# Side-chain changes in a minibinder against a DUF1579 domain-containing protein

The target is a DUF1579 domain-containing protein from Nonomuraea.

Target sequence: MSNDPALQALARLVGTWKITGGHEGTVTYRWMNDHFLQQDVRLGDTFGIEIIGRERKLMAEPGADITSRYYGDDGSTLGYTYEILGDTLTIWAGERGSPAYYQGTFSADDTTLNGAWVYPGGGGYISNAERVS

Starting binder: NSKSPFEFLKLFLTVLDYILENPDDDQSEAGYVKVFKEIAKELGIEISEKMIRKSAKALREFLLRQE

Structure prediction before any mutation:
């Protein structure tokens, strides 16, 4: 984790959060190692794991973006891109700049993260998080 | 209001992956609409014609800007 401020910013997510809005449930973030953050998801009947970091083949340079792969309980795998800039977390569905994205704002003490998913045709949803631990 | 807002993200990302994996398919907006419709049907996701057209247009414009 040394000398990677963008990846280190994801530490603001570490812990367990109660999710409300369009879905309700719990998300837990923890560092798997120095390179990857693991998110455990239980939202309604949905259960899965997401691995977030700078992917690379062995001996290659890490990717320029922080990306993830979600492994769902229906066997689906979904990719996202993460950015924390200031107090704003952006998660693009797929690649940076995607027209489907989450955007939320951390409170000053990192106890809340309030935001929404935005869809290209409208009809996104509110997704708010309140730190449990 | 559908059963799950997560359903759209699953559809959107599945369509994205399909389009990137099939560069020889019809890359017009109509081609993207067809893919959205076929995958939504396969996944059992109800989605309006208007939402499909807007999503297909937005995804295609996004991917063209990536080139």

Every structure and every effect on binding here is a computer prediction, not a measurement.

## Trial 1

Does valine in place of the binder's Phe8 raise, lower or preserve predicted binding?

It lowers it, so the starting design remains the incumbent, the best so far. Phe8, in helix 1, lies against the target's Tyr119 and Pro120, whereas valine reaches only Tyr119. The binder's Phe12 and Ser55 pick up Pro120 without making good the loss. A small, branched side chain probably fits this target loop less well than a phenyl ring.

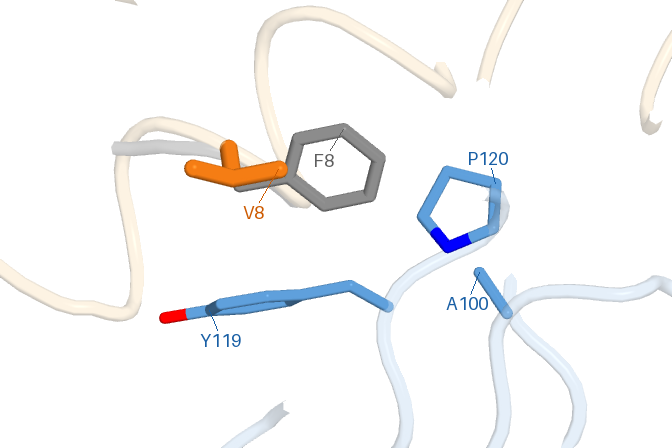
Valine (orange) in place of Phe8 (gray), with target Ala100, Tyr119 and Pro120 in blue. Here and below, any dashes link polar atoms that lie close in one sampled model; the discussion ignores those that don't recur across predictions.

## Trial 2

How does predicted affinity change with alanine in place of Lys54?

It rises, and this variant becomes the incumbent. In helix 3, lysine rests against the target's Gly121, while alanine meets Pro120. Other contacts rearrange too, with the target's Tyr80 passing from binder Leu13 to Leu9. A long, charged side chain may be awkward beside this glycine-rich target loop.

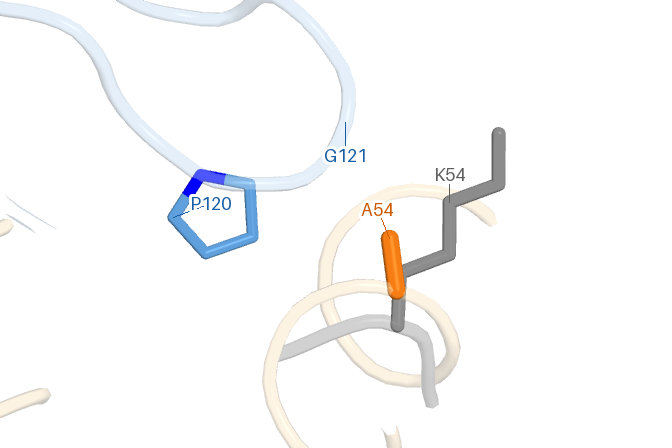
Alanine in place of Lys54, with target Pro120 and Gly121.

## Trial 3

Does glycine in place of Ala54 compromise recognition of the target?

No, predicted recognition is essentially unaffected, and the incumbent keeps Ala54. Glycine only grazes the target's Pro120 and Gly121, but binder Ser55 gains a hydrogen bond to the backbone of that proline. This suggests that alanine's advantage owes more to removing lysine than to its own methyl contact.

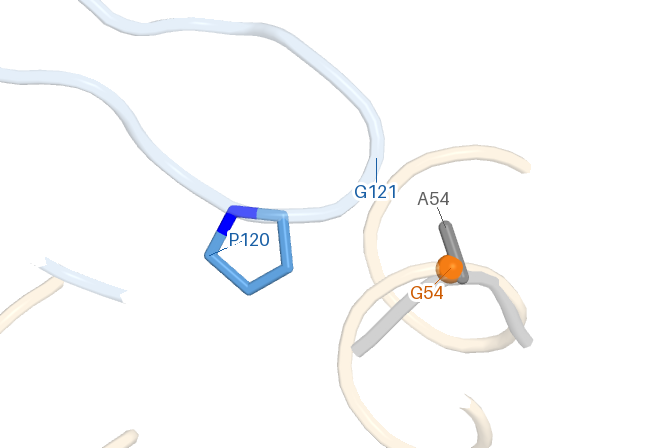
Glycine in place of Ala54, with target Pro120 and Gly121.

## Trial 4

Do leucine in place of Pro5 and isoleucine in place of Phe8 together raise, lower or preserve predicted binding?

They lower it sharply, and the incumbent stands. In the loop before helix 1, Pro5 touches the target's His23, Leu43 and Thr46. Leucine instead meets Gly22 and Tyr125, with a backbone hydrogen bond to Tyr119. Isoleucine, like valine, loses the target's Pro120. Either change, or both, could be responsible.

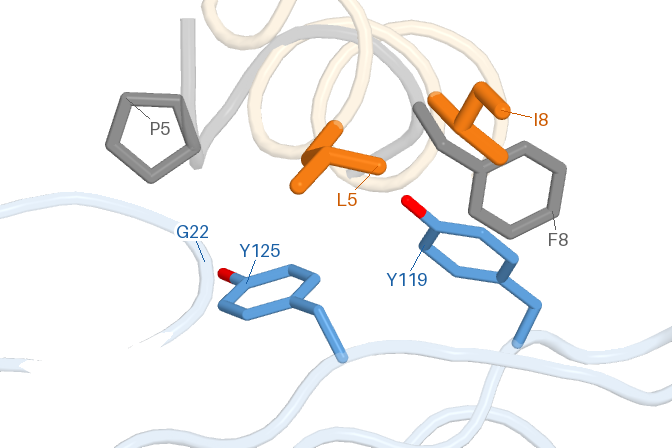
Leucine in place of Pro5 and isoleucine in place of Phe8, with the old binder overlaid on the new pose, beside target Gly22, Tyr119 and Tyr125.

## Trial 5

What happens to predicted affinity with valine in place of Leu13?

It falls, so Leu13 stays. Both side chains reach from helix 1 to the target's strand residues Leu78 and Ala93. Elsewhere, binder Pro5 loses target Leu43, and binder Leu9 loses target Tyr80. Valine is shorter and less suited to a helix, so it may alter how helix 1 sits.

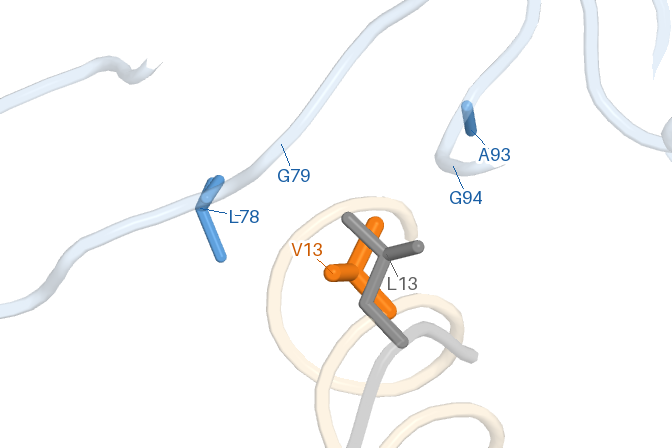
Valine in place of Leu13, with target Leu78, Gly79, Ala93 and Gly94.

## Trial 6

Does glutamate in place of Met51 compromise recognition of the target?

No, modelled recognition is about the same, and the incumbent is kept. Methionine, in helix 3, leans on the target's Tyr119 and Gly123, while glutamate merely brushes Gly123. Methionine's contacts therefore seem to contribute little.

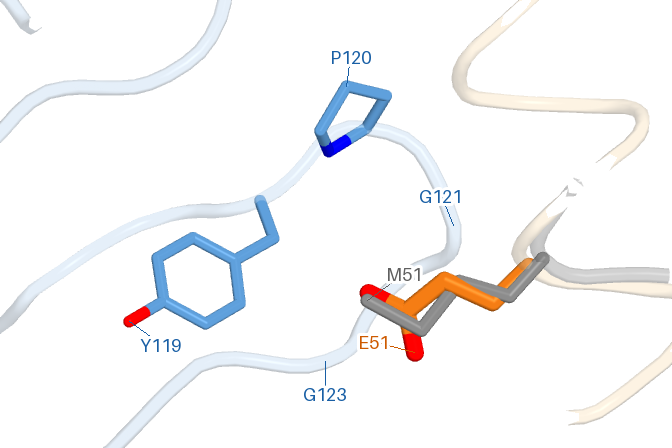
Glutamate in place of Met51, with target Tyr119, Pro120, Gly121 and Gly123.

## Trial 7

Is predicted binding raised, lowered or preserved by glutamate in place of Lys10 together with valine in place of Phe12?

It is greatly lowered, and neither helix 1 change is kept. Lys10 forms a salt bridge with the target's Asp74. Glutamate retains a contact with target Leu78 but brings a like charge near that aspartate. Valine gives up the phenyl ring's contacts with target Pro99 and Ala100 and touches Pro120 instead. Repulsion and lost packing are both plausible causes, and this trial cannot separate them.

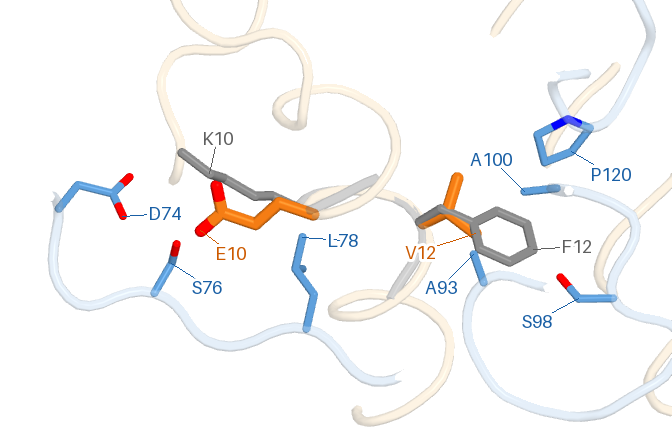
Glutamate in place of Lys10 and valine in place of Phe12, with target Asp74, Leu78, Ala100 and Pro120.

## Trial 8

How does predicted affinity respond to arginine in place of Pro5?

It falls, and the incumbent keeps proline. On the target, arginine holds on to His23, meets Tyr125 and makes backbone hydrogen bonds involving Gly22 and Tyr119, but leaves Leu43 and Thr46. Its binder neighbour Phe6 also comes away from target Tyr70 and Leu78. Compact, rigid proline may seat the start of helix 1 in a way that extra hydrogen bonds cannot replace.

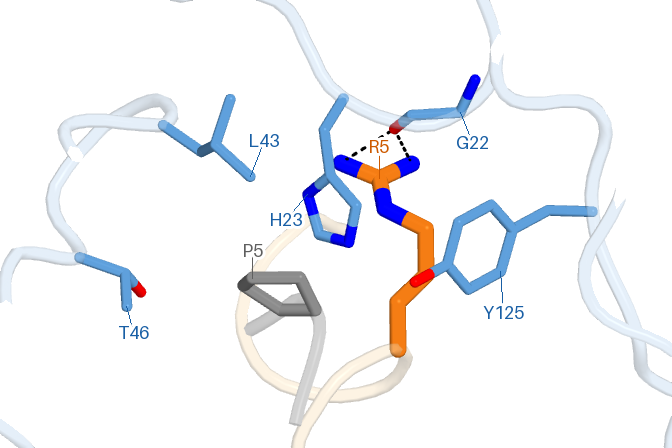
Arginine in place of Pro5, with target Gly22, His23, Leu43, Thr46 and Tyr125.

## Trial 9

Does arginine in place of Leu16 compromise recognition of the target?

No, predicted recognition improves, and Arg16 joins Ala54 in the incumbent. Leucine at this helix 1 position has no consistent contact with the target. Arginine, longer and positively charged, forms a salt bridge with Glu95 in a target loop. That pairing is the likely source of the gain, since the other contacts are unchanged.

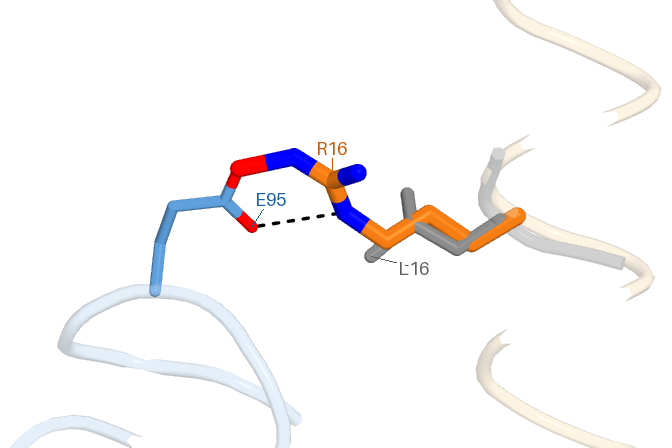
Arginine in place of Leu16, with target Glu95.

## Trial 10

Does lysine in place of Phe6 raise, lower or preserve predicted binding?

It preserves it, leaving the incumbent as it is. Phe6, early in helix 1, covers the target's Thr46, Tyr70 and Leu78. Lysine retains Tyr70 and Leu78 and adds a hydrogen bond to target Tyr80. Its hydrocarbon stem and polar tip appear to make up for the ring.

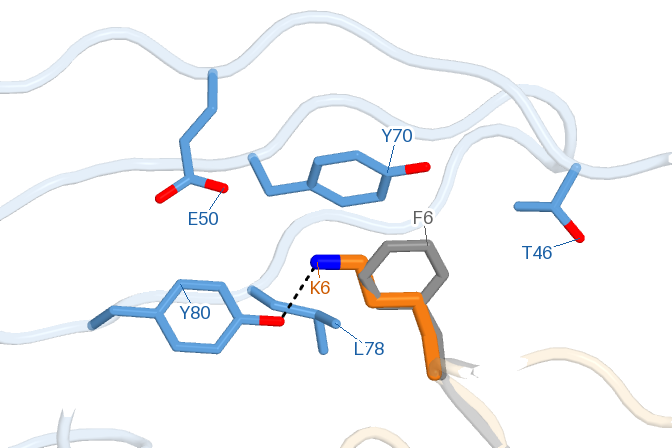
Lysine in place of Phe6, with target Thr46, Tyr70, Leu78 and Tyr80.

## Trial 11

What does tryptophan in place of Phe8 do to predicted affinity?

Predicted affinity falls steeply, so Phe8 remains. Tryptophan keeps the target's Tyr119 and Pro120 and adds Ala100, while binder Ser55 loses touch with Pro120. These contacts do not explain so large a drop. One possibility is that the bulkier ring crowds a site better sized for phenylalanine.

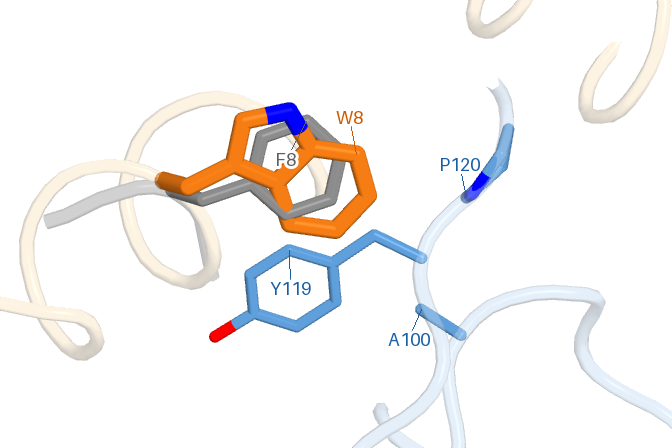
Tryptophan in place of Phe8, with target Ala100, Tyr119 and Pro120.

## Trial 12

Do glutamine in place of Ser4 and isoleucine in place of Phe8 compromise recognition of the target?

Yes, predicted recognition is severely compromised, and both are dropped. Loop position 4 makes only glancing contact with either side chain. Isoleucine again loses the target's Pro120, while binder Pro5 leaves target His23 and Leu43, and binder Phe6 leaves target Leu78. Earlier trials make position 8 a suspect, although isoleucine is not tested alone.

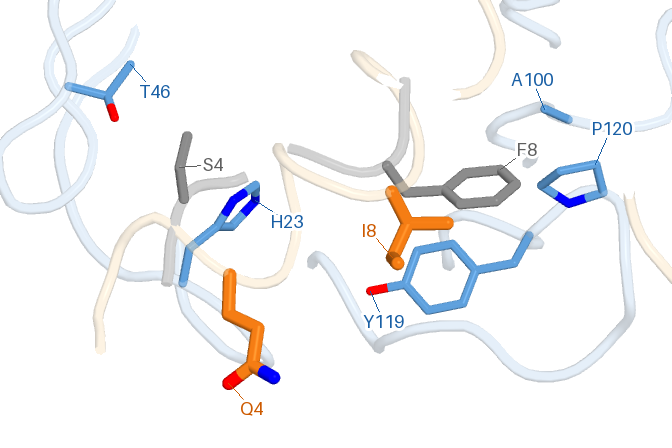
Glutamine in place of Ser4 and isoleucine in place of Phe8, with target His23, Thr46, Tyr119 and Pro120.

## Trial 13

Does isoleucine in place of Lys50 raise, lower or preserve predicted binding?

It preserves it, and the incumbent carries on. Both side chains only skim the target's Gly121 from helix 3, so this position seems peripheral. Binder Phe62 loses its contact with target Arg96 at no evident cost.

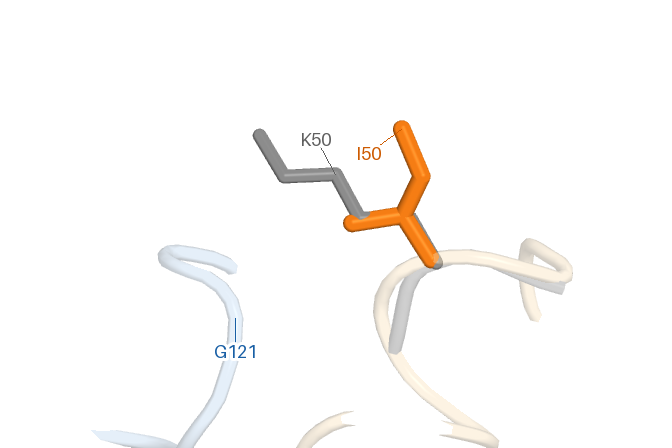
Isoleucine in place of Lys50, with target Gly121.

## Trial 14

How does predicted affinity change with leucine in place of Phe12 and isoleucine in place of Ser55?

It falls a long way, and the incumbent is retained. Where Phe12 sits against the target's Pro99 and Ala100, leucine scarcely reaches Ser98 and Ala100. In helix 3, isoleucine makes less contact with target Pro120 than serine does, and binder Ala54 loses that proline too. Both helices seem to sit less snugly, but the blame cannot be assigned to one change.

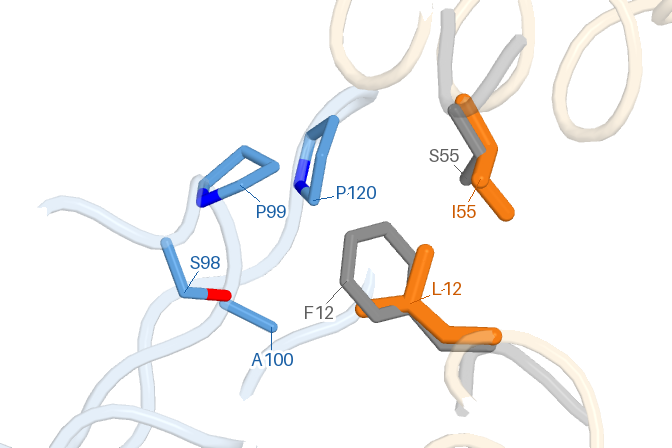
Leucine in place of Phe12 and isoleucine in place of Ser55, with target Ser98, Pro99, Ala100 and Pro120.

## Trial 15

Do phenylalanine in place of Ser2 and proline in place of Leu9 compromise recognition of the target?

No, predicted recognition improves, and both enter the incumbent. In the binder's opening loop, serine only brushes the target's His23, whereas phenylalanine settles against Tyr119. In helix 1, proline trades leucine's packing against target Tyr80, Trp117 and Tyr119 for faint contacts, while binder Phe8 gains target Ala100. Proline usually strains a helix, though it is better tolerated near the start. The new phenylalanine contacts may outweigh the lost packing, but neither change can be credited alone.

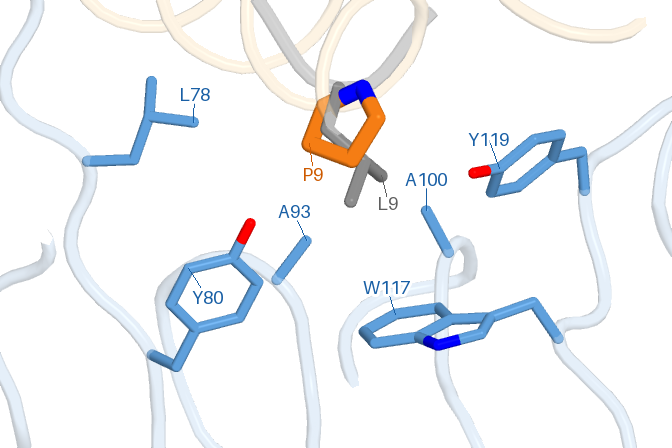
Proline in place of Leu9, with target Leu78, Tyr80, Ala93, Trp117 and Tyr119.

## Trial 16

Do arginine in place of Phe8 and methionine in place of Pro9 raise, lower or preserve predicted binding?

They lower it greatly, so the incumbent holds. Arginine keeps the target's Tyr119 and hydrogen-bonds to the Gly123 backbone, but abandons Ala100 and Pro120. Methionine fills in against target Ala100, Trp117 and Tyr119, while binder Phe2 loses that tyrosine. Fuller packing at position 9 apparently cannot rescue the pair, whose separate effects are unknown.

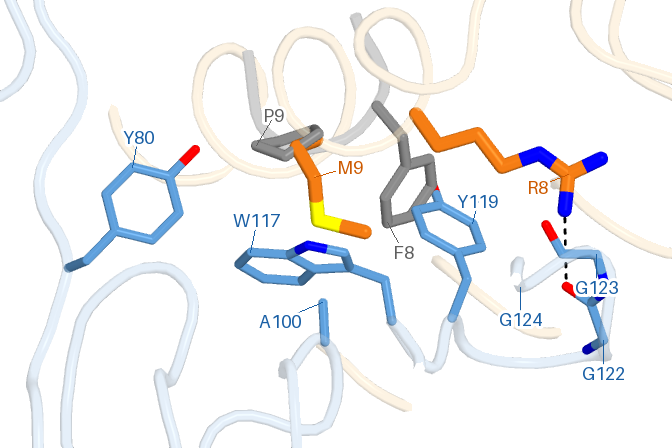
Arginine in place of Phe8 and methionine in place of Pro9, with target Ala100, Trp117, Tyr119 and Gly123.

## Trial 17

What happens to predicted affinity with valine in place of Phe6?

It holds steady, and the incumbent keeps Phe6. Valine still meets the target's Tyr70 and Leu78, and binder Pro5 takes over the contact with target Thr46. Together with the lysine variant, this suggests that position 6 does not need an aromatic ring.

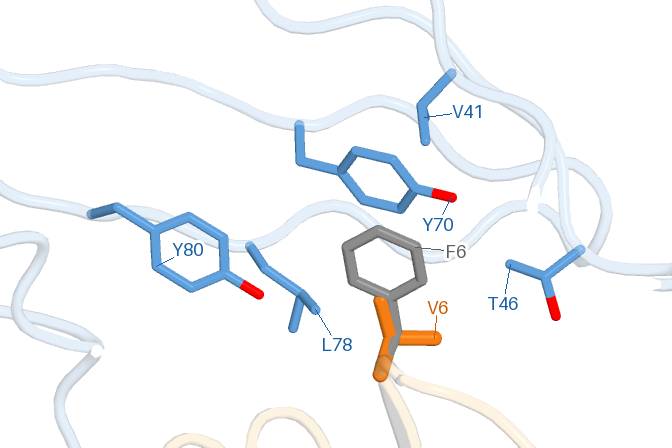
Valine in place of Phe6, with target Thr46, Tyr70 and Leu78.

## Trial 18

Does leucine in place of both Ser4 and Phe8 compromise recognition of the target?

Yes, modelled recognition suffers badly, and neither change is kept. Leu4 finds no lasting partner, and Leu8 meets the target's Tyr119 and Gly123 but misses Ala100 and Pro120. The binder shifts, with its Phe2, Pro5 and Phe6 losing target Tyr119, Leu43 and Leu78, respectively. Hydrophobicity alone is probably not enough at position 8, though Leu4 may share the blame.

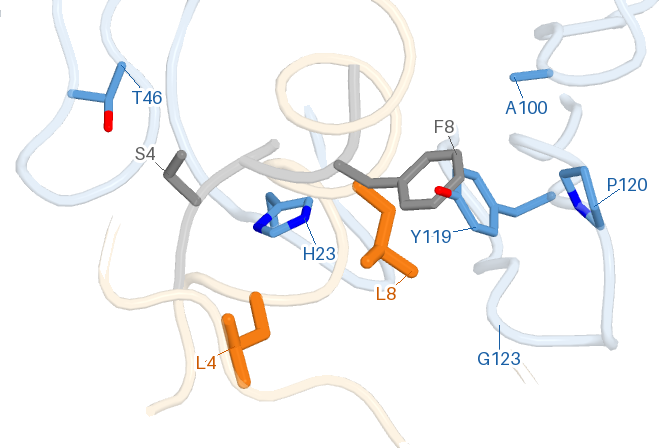
Leucine in place of both Ser4 and Phe8, with target His23, Ala100, Tyr119, Pro120 and Gly123.

## What the target wants from a binder

The best design is the incumbent from trial 15, whose interface is confidently predicted and ranks far above the start. It carries phenylalanine in place of Ser2, proline in place of Leu9, arginine in place of Leu16 and alanine in place of Lys54.

Final binder: NFKSPFEFPKLFLTVRDYILENPDDDQSEAGYVKVFKEIAKELGIEISEKMIRASAKALREFLLRQE

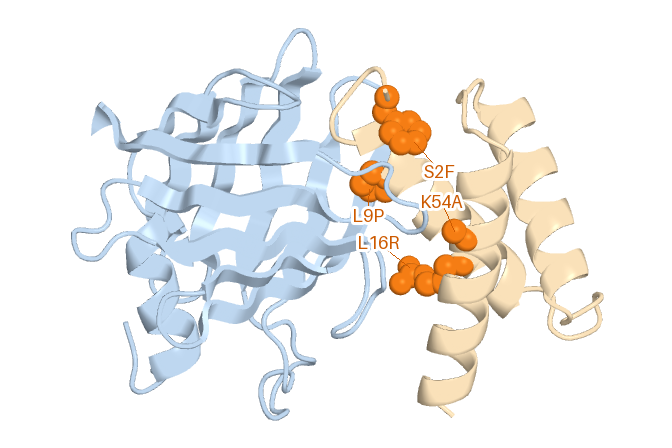
The final complex, with the target in pale blue, the binder in pale orange and side chains that differ from the start as orange spheres.

Most clearly, the predictions favor phenylalanine at binder position 8, against the target's Ala100, Tyr119 and Pro120. Both smaller valine and larger tryptophan fare worse, as does every paired change that replaces it. They also favor proline at position 5 against target His23 and Leu43, and leucine at 13 against target Leu78 and Ala93.

The target's acidic loop residues appear to suit positive partners: binder Arg16 for Glu95, and Lys10 for Asp74. Support for Lys10, for the binder's Phe12 beside target Pro99 and Ala100, and for binder Phe2 with Pro9 comes only from paired changes.

In helix 3, the predictions favor a small residue at position 54 near target Pro120. Binder Ala58 and Phe62 meet the target loop around Pro99 but are never varied. Positions 6, 50 and 51 tolerate the replacements tried.

The predictions argue against resizing Phe8, shortening Leu13, putting a long side chain at 5 or 54 and, less certainly, shrinking Phe12 or placing a negative charge beside the target's Asp74.